# Reading a Nanobody Interface, One Substitution at a Time

The target is a PhoP family transcriptional regulator from Nocardioides. Every structure and every outcome below is a computed prediction; no assay has tested any of it. Residues are numbered sequentially along each chain shown.

Target sequence: MLKVQDVRLDPHERKVWRGDREIRLSRKEFDLLHALMARAGLVVTRAELMEDVWDTTFWTSSKTIDVHLGWLRRKLDDDPRKPRLITTLRGHGLRFETSAETT

Starting nanobody: QVQLVESGGGLVQAGDSLRLSCAASGRTSSIYKMAWFRQAPGKEREFVAAITLAFGNPYYADSVRGRFTISKDNAKNTVNLRMNSLKSEDTAIYYCAARGIGYSGRGSDPSSYQYWGQGTQVTVSS

Folding the sequences together gives this model.
């Protein structure tokens, strides 16, 4: 069981919660979230995500990451303009934040 | 302060199968990803397969996809490489590599790995 902020992920049951609410994810949405949460607080590069989630060492575009991130953010209720869970670091990768920013 | 030891290499005929093992010892709780690389005489070290230990997703070089299988042993700090339908071009020294959670970059890039074994020779005769 991984827990970061109020998100919990069970890798054996393939279940995810935000607070008390269970979140239904597709296989790739789950694998993307799992890859980010396993390295919470660290930048995971797009190249790593293509390898680890999509099992490919060659690609012409990583747009599938952005598509799945958009779906994942919506399901997790994470605002892409002011994200509290998943930050995009342009030119580097994605990071699952270990804590929400102080407002 | 992680040691990696490969085993299972040897001489086989084309079409045969072989199983390599890589045992990790030391501060193994820090290991996030393990991989196999190989190096034939006169060639650069090339990626074979990797597995991320946290969630067990393997990935492969195209040259071995469908023939080789990387797996982890949940009870041990061991990663295995099952090699089926071996070909003469699979002849190489096979190296086990590992890296911790703080390392980033492509798992197919040998420069992204922190720990290396000494290698085990695989020779495939015609």
């Amino acid at each position: 069981m991984l827990k970061v902020q109020d998100v919990r992920l069970d890798p054996h049951e393939r279940k995810v919660w935000r607070g008390d609410r269970e979140i239904r994810l597709s296989r790739k949405e789950f694998d993307l979230l799992h890859a980010l949460m396993a390295r919470a607080g660290l930048v995971v590069t797009r190249a790593e995500l293509m390898e680890d989630v999509w099992d490919t060492t060659f690609w012409t575009s990583s747009k599938t990451i952005d598509v799945h991130l958009g779906w994942l953010r919506r399901k997790l209720d994470d605002d892409p303009r002011k994200p509290r869970l998943i930050t995009t670091l342009r030119g580097h990768g994605l990071r699952f934040e270990t804590s929400a920013e102080t407002t | 302060q992680v040691q990696l030891v490969e085993s299972g290499g040897g001489l086989v005929q084309a079409g045969d199968s072989l199983r390599l093992s890589c045992a990790a010892s030391g501060r193994t709780s820090s290991i996030y990803k393990m991989a196999w690389f190989r190096q034939a005489p006169g060639k650069e070290r090339e990626f074979v397969a990797a597995i991320t230990l946290a969630f067990g997703n393997p990935y492969y070089a195209d040259s071995v996809r469908g023939r080789f299988t990387i797996s982890k042993d949940n009870a041990k700090n061991t990663v295995n490489l099952r090699m089926n339908s071996l070909k003469s071009e699979d002849t190489a020294i096979y190296y086990c590599a590992a890296r911790g959670i703080g390392y980033s970059g492509r798992g197919s890039d040998p420069s992204s790995y922190q720990y290396w074994g000494q290698g085990t020779q695989v020779t495939v005769s015609s």

## Variant: Y59K

Q: Tyr59 sits in the binder's CDR2. In the starting design it hydrogen-bonds to the target's Glu51 and packs against Glu51, Asp52, Asp55 and Thr57. With so much acid nearby, would a positive lysine do better?

A: No: this is a large predicted loss, and the starting design stays the best so far. The model finds no placement for Lys59 that it trusts, so there are no new contacts to read. Lysine's charge should suit the acids, so the likelier problem is the loss of the aromatic ring.

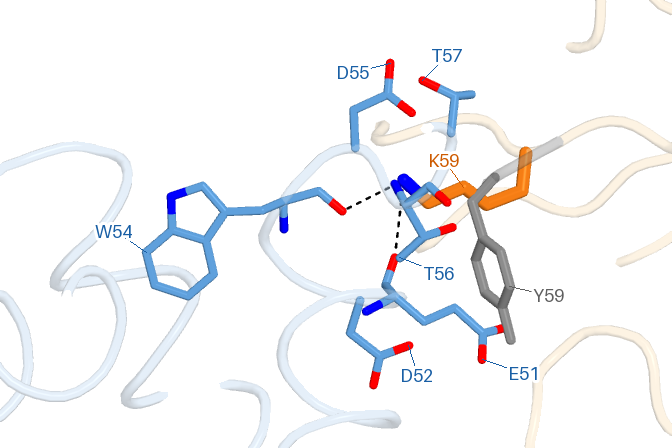
Y59K, with the old side chain in gray, the new one in orange and the target's residues, including Glu51, Asp52, Asp55 and Thr57, in blue. In every panel, a dashed line is a polar contact in that particular model; the text counts only contacts that most of the models share.

## Variant: I101L

Q: Ile101, in CDR3, packs on the target's Arg39, and its backbone hydrogen-bonds to the same residue. Leucine is equally greasy and the same size. Does so mild a substitution matter?

A: By the score it is far inferior to the starting design, which is kept. Again the model commits to no reliable pose. Nothing in the contacts explains why such a conservative change should cost so much.

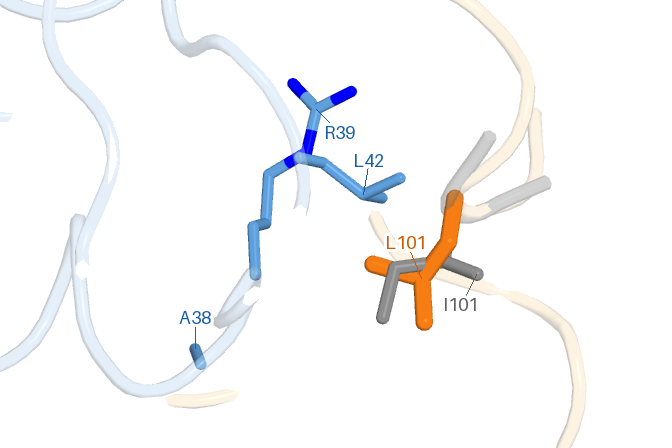
I101L, drawn with the target's Ala38, Arg39 and Leu42.

## Variant: F55L

Q: Phe55, in CDR2, packs on the target's His34, Ala35 and Asp52. What happens if leucine, smaller and not aromatic, takes its place?

A: This one is a predicted gain, and F55L is carried forward in the new best design. Leu55 still packs on His34 and Ala35 but gives up Asp52, which the binder's Thr52 now packs against. Arg106 loses its salt bridge with Glu51, so the gain is not free. Perhaps a compact greasy side chain simply fits this patch better than a bulky ring.

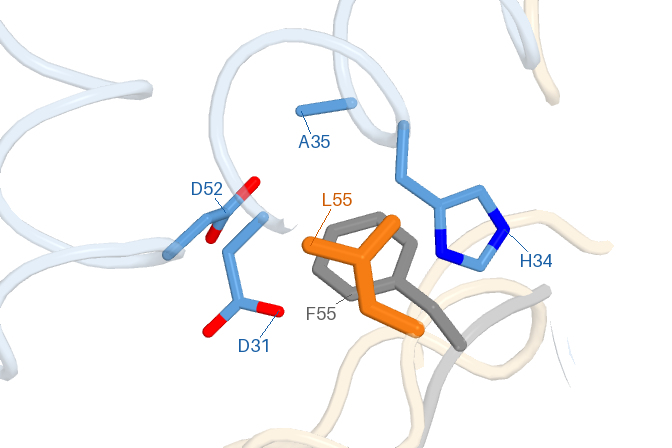
F55L, drawn with the target's Asp31, His34, Ala35 and Asp52.

## Variant: K33R

Q: In the best design so far, Lys33 of CDR1 forms salt bridges with two target acids, Glu48 and Asp52. Arginine carries the same charge on a larger head group. Is it an equal trade?

A: Far from it: the predicted loss is large, and Lys33 stays. Arg33 keeps the salt bridge with Asp52 but not the one with Glu48. Nearby, Tyr32 gains hydrogen bonds to Arg39 and Asp52, while Tyr59 stops packing on Asp52. Since the charge is unchanged, arginine's extra bulk is the likelier cause.

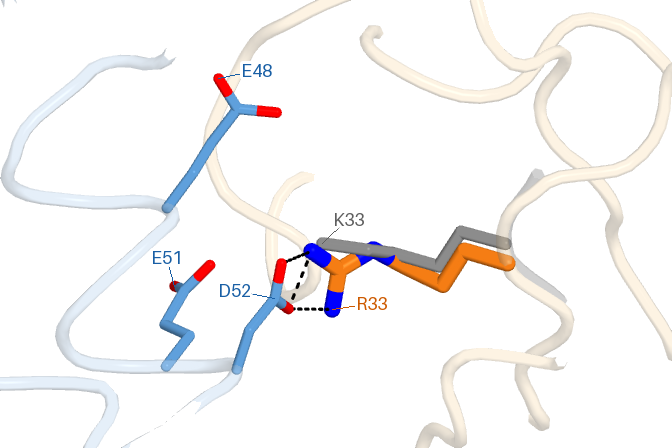
K33R, drawn with the target's Glu48, Glu51 and Asp52.

## Variant: I101D

Q: Here Ile101 still packs on the target's Arg39 and hydrogen-bonds to it through its backbone. Could an aspartate pair with that arginine instead?

A: The variant is inferior by the score, and the best design so far is unchanged. No salt bridge appears; Asp101 makes only slight contact with Arg39 and Leu42. Ser104 does pick up hydrogen bonds, to the backbone of Thr45 and to Glu48, without rescuing the result. A charged side chain is probably a poor stand-in for a greasy one next to Leu42.

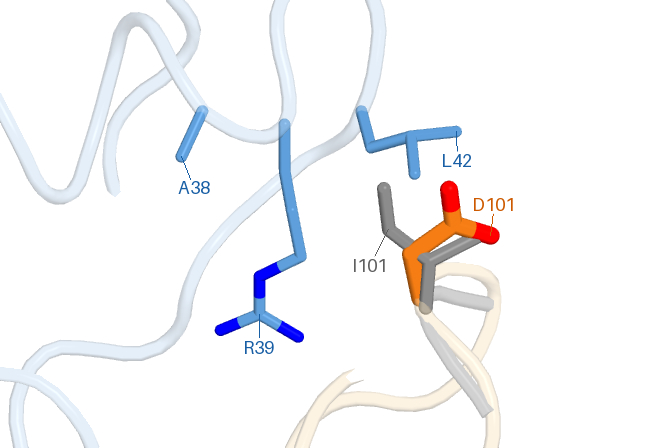
I101D, drawn with the target's Ala38, Arg39 and Leu42.

## Variant: R106G

Q: Arg106, in CDR3, packs on the target's Ala47 and Glu51, and its side chain hydrogen-bonds to the backbone of Thr57. How much rests on it, if glycine replaces it?

A: A great deal, it seems, for the predicted loss is large and Arg106 is retained. Gly106 merely grazes Glu51. Lys33 gains a salt bridge with Glu51 and Tyr32 a hydrogen bond to Asp52, but Tyr59 loses its hydrogen bond to Glu51 and its packing on Asp52. The likely reason is plain: glycine has no side chain to do arginine's work.

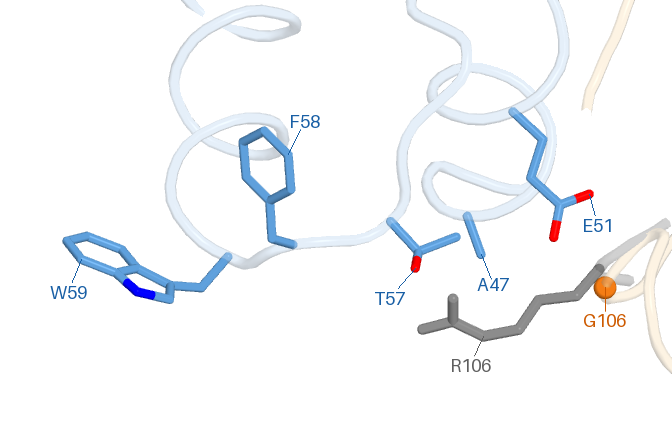
R106G, drawn with the target's Ala47, Glu51, Thr57, Phe58 and Trp59.

## Variant: Y59K/G105H

Q: Lysine returns at position 59, where Tyr59 has the same target contacts as in the starting design. This time G105H comes with it, in CDR3, where Gly105 lies only lightly against the target's Thr45 and Glu48. Does the pair fare differently from Y59K alone?

A: It does not: this is another large predicted loss, and neither substitution is kept. No dependable pose emerges for either new residue. The result agrees with the earlier one for Y59K, again suggesting that the tyrosine ring matters, but it leaves the effect of His105 unknown.

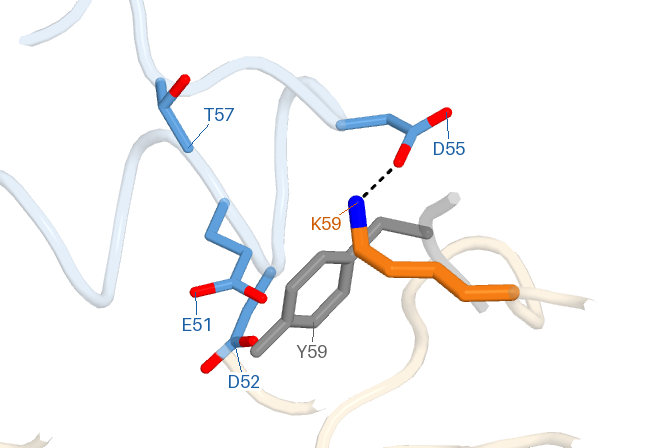
Y59K from the double variant, drawn with the target's Glu51, Asp52, Asp55 and Thr57.

## Variant: Y32K/R99M

Q: Two residues near the target's Arg39 change together. Tyr32, in CDR1, packs on it. Arg99, in CDR3, sits close to it despite the like charge, while forming a salt bridge with Glu48. What do lysine at 32 and methionine at 99 do?

A: Together they are far inferior by the score, and the best design so far stands. The model offers no trustworthy pose. Lys32 would bring another positive charge towards Arg39, which may be part of the trouble, though the two effects cannot be separated.

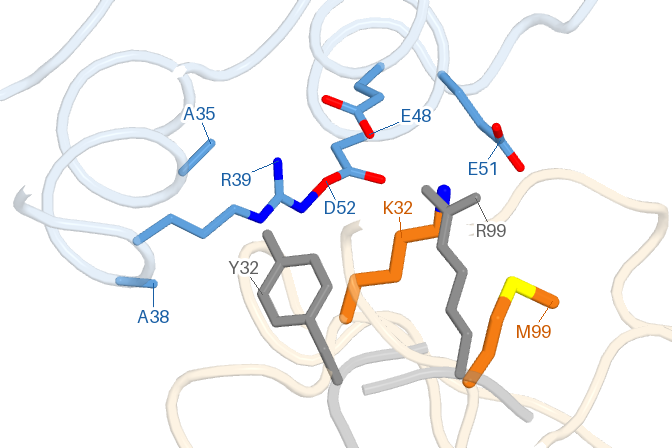
Y32K/R99M, drawn with the target's Ala35, Ala38, Arg39, Glu48, Glu51 and Asp52.

## Variant: Y59L/I101G

Q: Tyr59 still combines a hydrogen bond to Glu51 with packing on Glu51, Asp52, Asp55 and Thr57, and Ile101 still packs on Arg39. Can leucine at 59 and glycine at 101 hold the same ground?

A: The predicted loss is large, and both original residues remain. Leu59 packs on Glu51, Asp55, Thr56 and Thr57, and Gly101 keeps the backbone hydrogen bond to Arg39. However, backbone hydrogen bonds from Tyr60 to Asp55 and from Ser108 to Glu51 vanish, as does the salt bridge between Arg65 and Asp55. Leucine's side chain cannot hydrogen-bond to the acids, a plausible contributor, but the blame is shared.

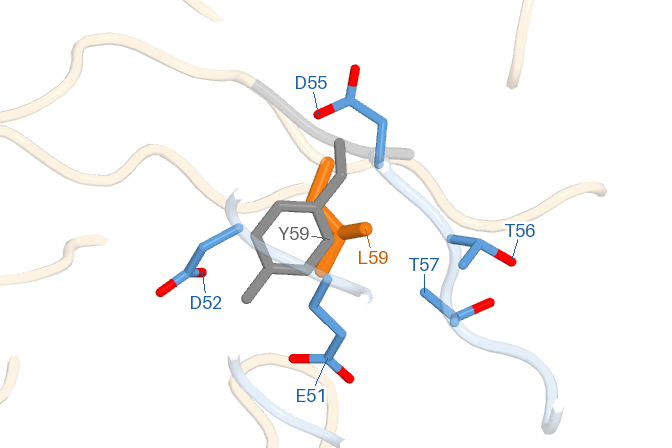
Y59L from the double variant, drawn with the target's Glu51, Asp52, Asp55, Thr56 and Thr57.

## Variant: G107K/S108G

Q: Both of these CDR3 residues meet the target's Glu51. Gly107 hydrogen-bonds to it through its backbone; Ser108 does so through backbone and side chain, and also packs on Thr57. Would lysine followed by glycine keep that grip?

A: Apparently not, as the pair brings a large predicted loss and is dropped. The model gives no pose worth interpreting. Gly108 lacks the serine hydroxyl that reached Glu51, which may contribute, but neither substitution was tried alone.

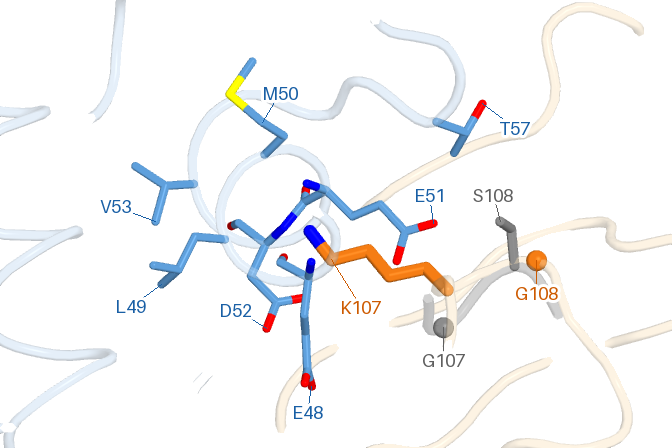
G107K/S108G laid onto the earlier design's pose, with the target's Glu48, Leu49, Met50, Glu51, Asp52, Val53 and Thr57.

## Variant: N57L/Y103F

Q: Asn57, in CDR2, uses its side chain to hydrogen-bond to the backbone of the target's Asp52. Tyr103, in CDR3, reaches Arg39 with a backbone hydrogen bond. What follows from leucine at 57 and phenylalanine at 103?

A: The double variant is far inferior by the score, so both residues stay as they were. No pose is reliable enough to show new contacts. Leucine cannot replace asparagine's hydrogen bond, which may explain some of the loss; the share due to Phe103 is unknown.

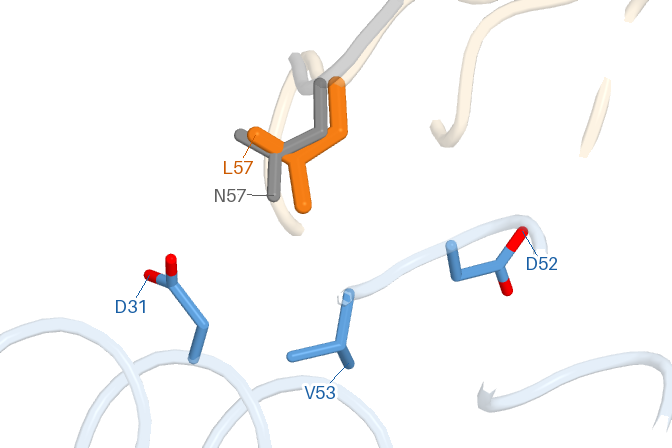
N57L from the double variant, drawn with the target's Asp31, Asp52 and Val53.

## Variant: K33S/R99Y

Q: This variant removes two positive charges. Lys33 has its salt bridges with Glu48 and Asp52; Arg99 has one with Glu48 but crowds the like-charged Arg39. Can serine and tyrosine make up for that?

A: Roughly, yes: the prediction is level with the best design so far, which is nonetheless kept. Ser33 has no lasting contact with the target, while Tyr99 hydrogen-bonds to Arg39. Tyr32 now packs on His34 and Ala38 and hydrogen-bonds to Asp52, but Tyr59 loses its hydrogen bond to Glu51. Relief of the like charges near Arg39 may offset the lost salt bridges.

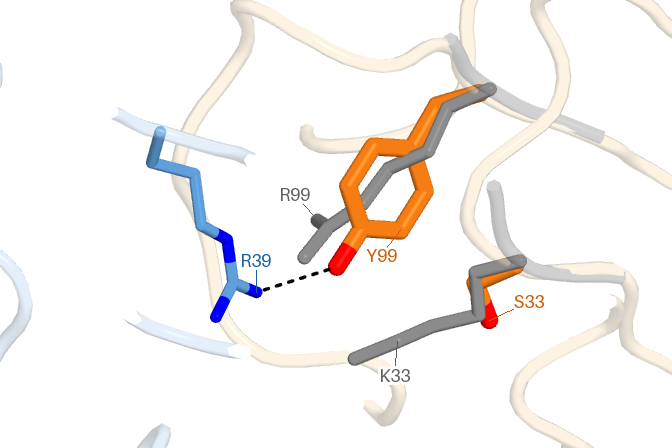
K33S/R99Y, with the old binder laid onto the new pose, beside the target's Arg39.

## Variant: T52I/S104T

Q: Thr52, in CDR2, packs on the target's Asp52. Ser104, in CDR3, only brushes Arg39, Thr45 and Glu48. Each substitution adds a little greasy bulk. Does it find a use?

A: Yes, a predicted gain, so both join F55L in the new best design. Ile52 still packs on Asp52. Thr104 now packs on Leu42, and its side chain hydrogen-bonds to the backbone of Val43. Tyr32 adds packing on Ala38 and hydrogen bonds to Arg39 and Asp52, although Asn57 loses its bond to the backbone of Asp52. Threonine's extra methyl group may help at Leu42, but the gain belongs to the pair.

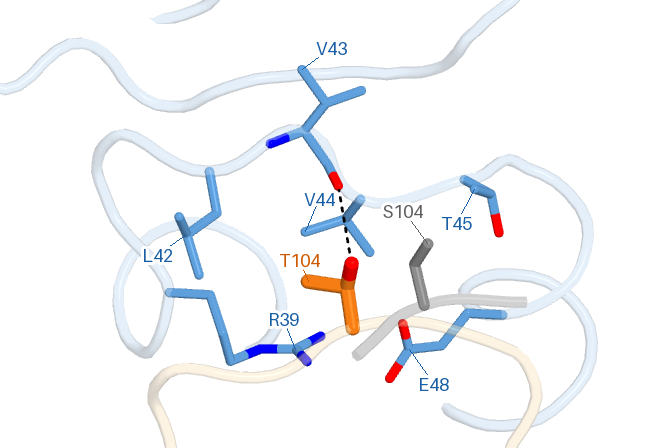
S104T from the double variant, drawn with the target's Arg39, Leu42, Val43, Val44, Thr45 and Glu48.

## Variant: L55F/T104S

Q: Two carried substitutions are now reversed, leaving T52I in place. In the best design so far, Leu55 packs on the target's Pro11, Asp31 and His34, and Thr104 on Leu42, with a hydrogen bond to the backbone of Val43. Were they still needed?

A: The score suggests so: this is a large predicted loss, and Leu55 and Thr104 are kept. Phe55 packs on Phe30, Asp31 and His34, while Ser104 has only faint contacts. Lys33 loses its salt bridge with Glu48, and Tyr59 its hydrogen bonds to Glu51 and Asp52. The bulkier ring at 55 may fit less well, though the reversals were made together.

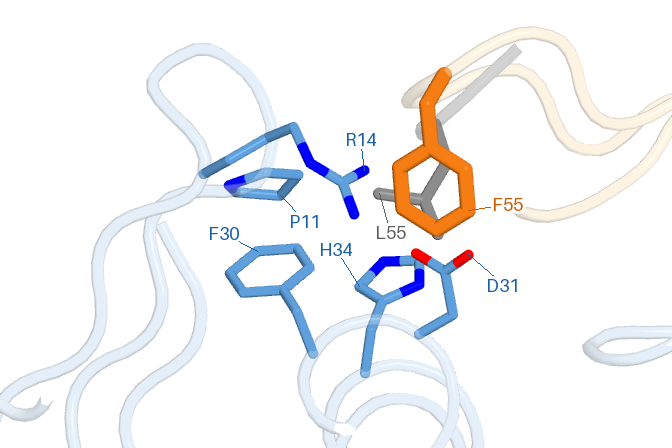
L55F from the double variant, drawn with the target's Pro11, Arg14, Phe30, Asp31 and His34.

## Variant: Y59R

Q: Tyr59 now hydrogen-bonds to both Glu51 and Asp52 and packs on Glu51, Asp52 and Asp55. Arginine is positive, long and flat-ended. Can it succeed here?

A: It is inferior by the score, and Tyr59 stays. Arg59 does form a salt bridge with Glu51 and packs on Glu51 and Asp55. Elsewhere, Lys33 loses Glu48, and the side chains of Thr104 and Arg106 lose their hydrogen bonds to the backbones of Val43 and Thr57. A new salt bridge evidently does not make up for the missing aromatic ring.

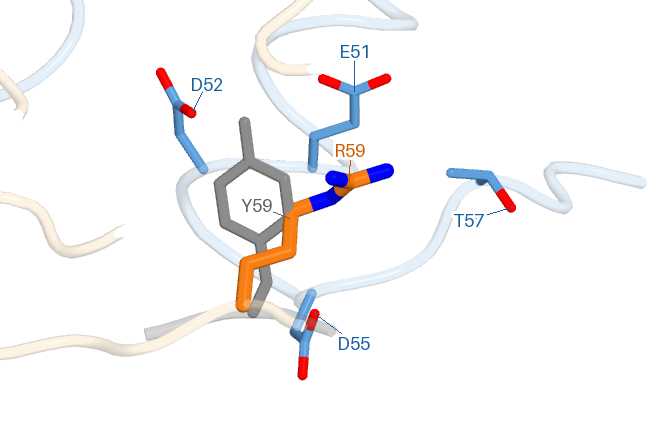
Y59R, drawn with the target's Glu51, Asp52, Asp55 and Thr57.

## Variant: I52N/Y59R

Q: The same arginine is tried with asparagine at 52, where Ile52 packs on the target's Asp52. Does a polar neighbor help Arg59 settle?

A: No; the predicted loss is large, where Y59R alone gave a more moderate one, and the best design so far is unchanged. Asn52 hydrogen-bonds to Asp52, and Arg59 forms its salt bridge with Asp55 this time. Tyr32, however, loses its contacts with Ala38, Arg39 and Asp52. Asparagine's polarity seems a poor exchange for isoleucine's greasy surface, at least beside Arg59.

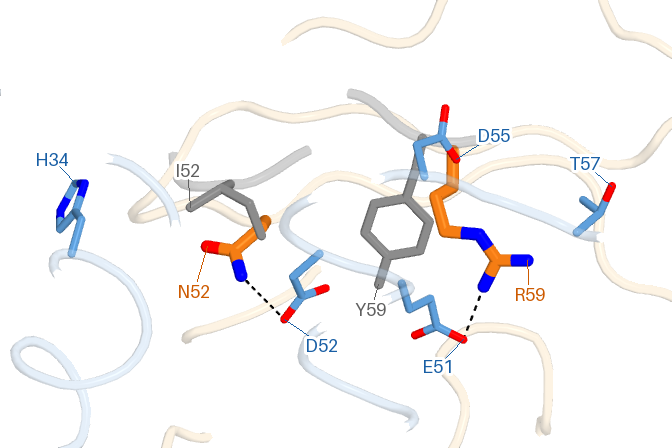
I52N/Y59R, drawn with the target's His34, Glu51, Asp52, Asp55 and Thr57.

## Variant: I101F

Q: In the best design so far, Ile101 has only light contact with the target's Ala38, Arg39 and Leu42. Would a large aromatic side chain find more to hold?

A: It finds more, yet the score is essentially unchanged, and Ile101 is kept. Phe101 packs on Leu2 and Ala38, and Gly102 gains a backbone-to-backbone hydrogen bond with Ala38. Against that, Thr104 loses its hydrogen bond to the backbone of Val43. The new greasy contact and the lost hydrogen bond may roughly cancel.

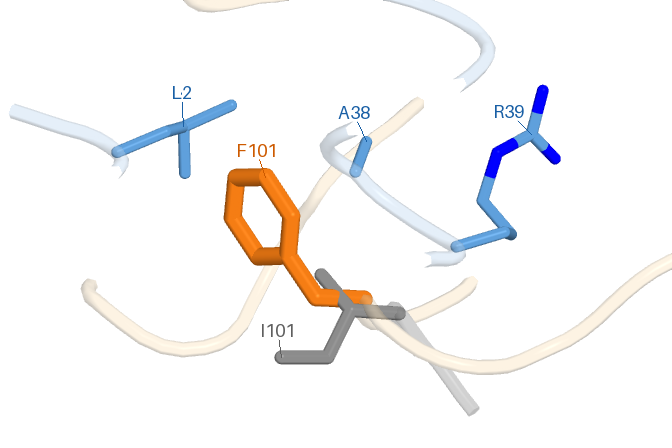
I101F, drawn with the target's Leu2, Ala38 and Arg39.

## Variant: I101L

Q: Leucine gets another try at 101, now in a design that also carries F55L, T52I and S104T. Ile101's contacts with Ala38, Arg39 and Leu42 remain light. Is the outcome the same as in the starting design?

A: This time the prediction is about even, and the best design so far is still kept. Leu101 touches the same three residues just as lightly; the one listed loss is Asn57's hydrogen bond to Arg27. Similar size and greasiness fit an even result, but the contacts do not show why the starting design responded so differently.

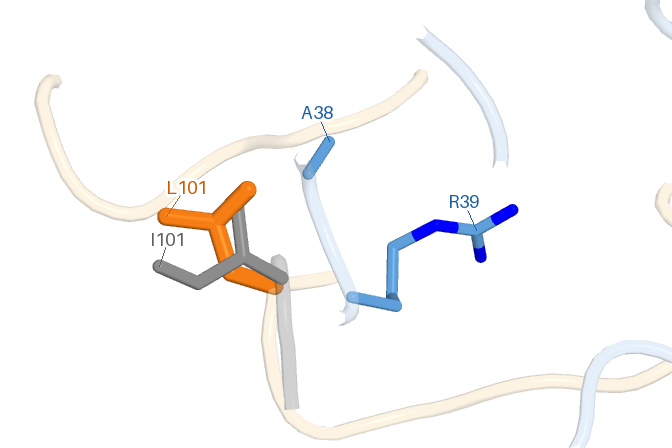
I101L in the later design, drawn with the target's Ala38 and Arg39.

## Variant: K33I/G105T

Q: Lys33 has salt bridges with the target's Glu48 and Asp52, and Gly105 hydrogen-bonds to Glu48 through its backbone. What if isoleucine and threonine replace them?

A: The pair is far inferior by the score, and neither is adopted. The model reaches no pose it can stand behind. Isoleucine would set a greasy side chain between two acids, a worse match than lysine or even a small polar serine, but Thr105 may also play a part.

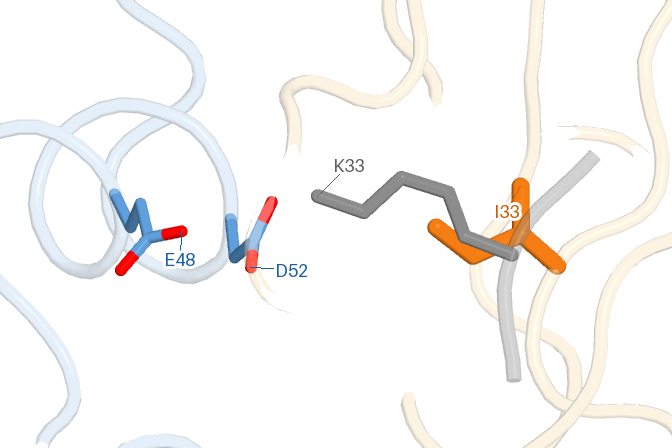
K33I from the double variant, drawn with the target's Glu48 and Asp52.

## The best design overall

The overall best is the starting nanobody with F55L/T52I/S104T, a large predicted gain over the start.

Final nanobody: QVQLVESGGGLVQAGDSLRLSCAASGRTSSIYKMAWFRQAPGKEREFVAAIILALGNPYYADSVRGRFTISKDNAKNTVNLRMNSLKSEDTAIYYCAARGIGYTGRGSDPSSYQYWGQGTQVTVSS

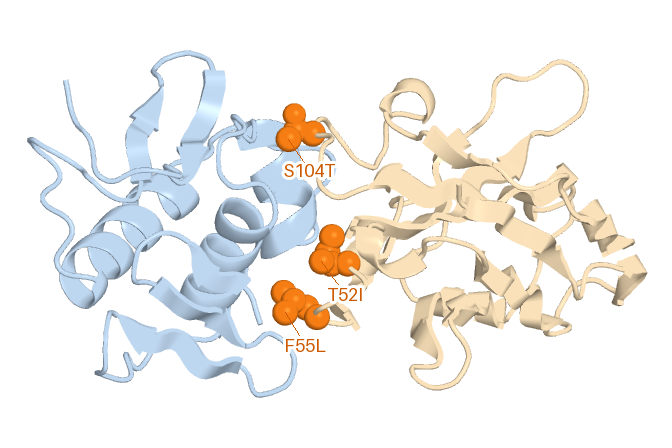
The whole final complex, with the target in pale blue, the binder in pale orange and the side chains that differ from the start as orange spheres.

## What this target wants from a binder

The predictions favor a binder that answers the target's acidic stretch, Glu48, Glu51, Asp52 and Asp55, with more than positive charge. Position 59 calls for tyrosine, which combines an aromatic ring with hydrogen bonding: lysine and arginine each lose on their own, and leucine loses alongside I101G. Arginine at 106 also looks important, since glycine there is costly.

Lysine suits position 33, between Glu48 and Asp52. Arginine does worse despite its equal charge, and isoleucine fails in company with G105T. Yet serine breaks even when paired with R99Y, so the lysine is not strictly essential.

Near His34, position 55 favors compact, greasy leucine over phenylalanine. Isoleucine at 52 and threonine at 104 are favored as a pair, with their separate shares unresolved. Position 101 should stay greasy: aspartate loses, while leucine and phenylalanine are tolerated in the later design, though leucine was not in the starting one.

Tyr32, Asn57, Tyr103, Gly105, Gly107 and Ser108 are best treated with caution. Changes there came with large predicted losses, but always in pairs, so none is proven critical alone. Above all, the predictions advise against trading a well-placed side chain for charge alone.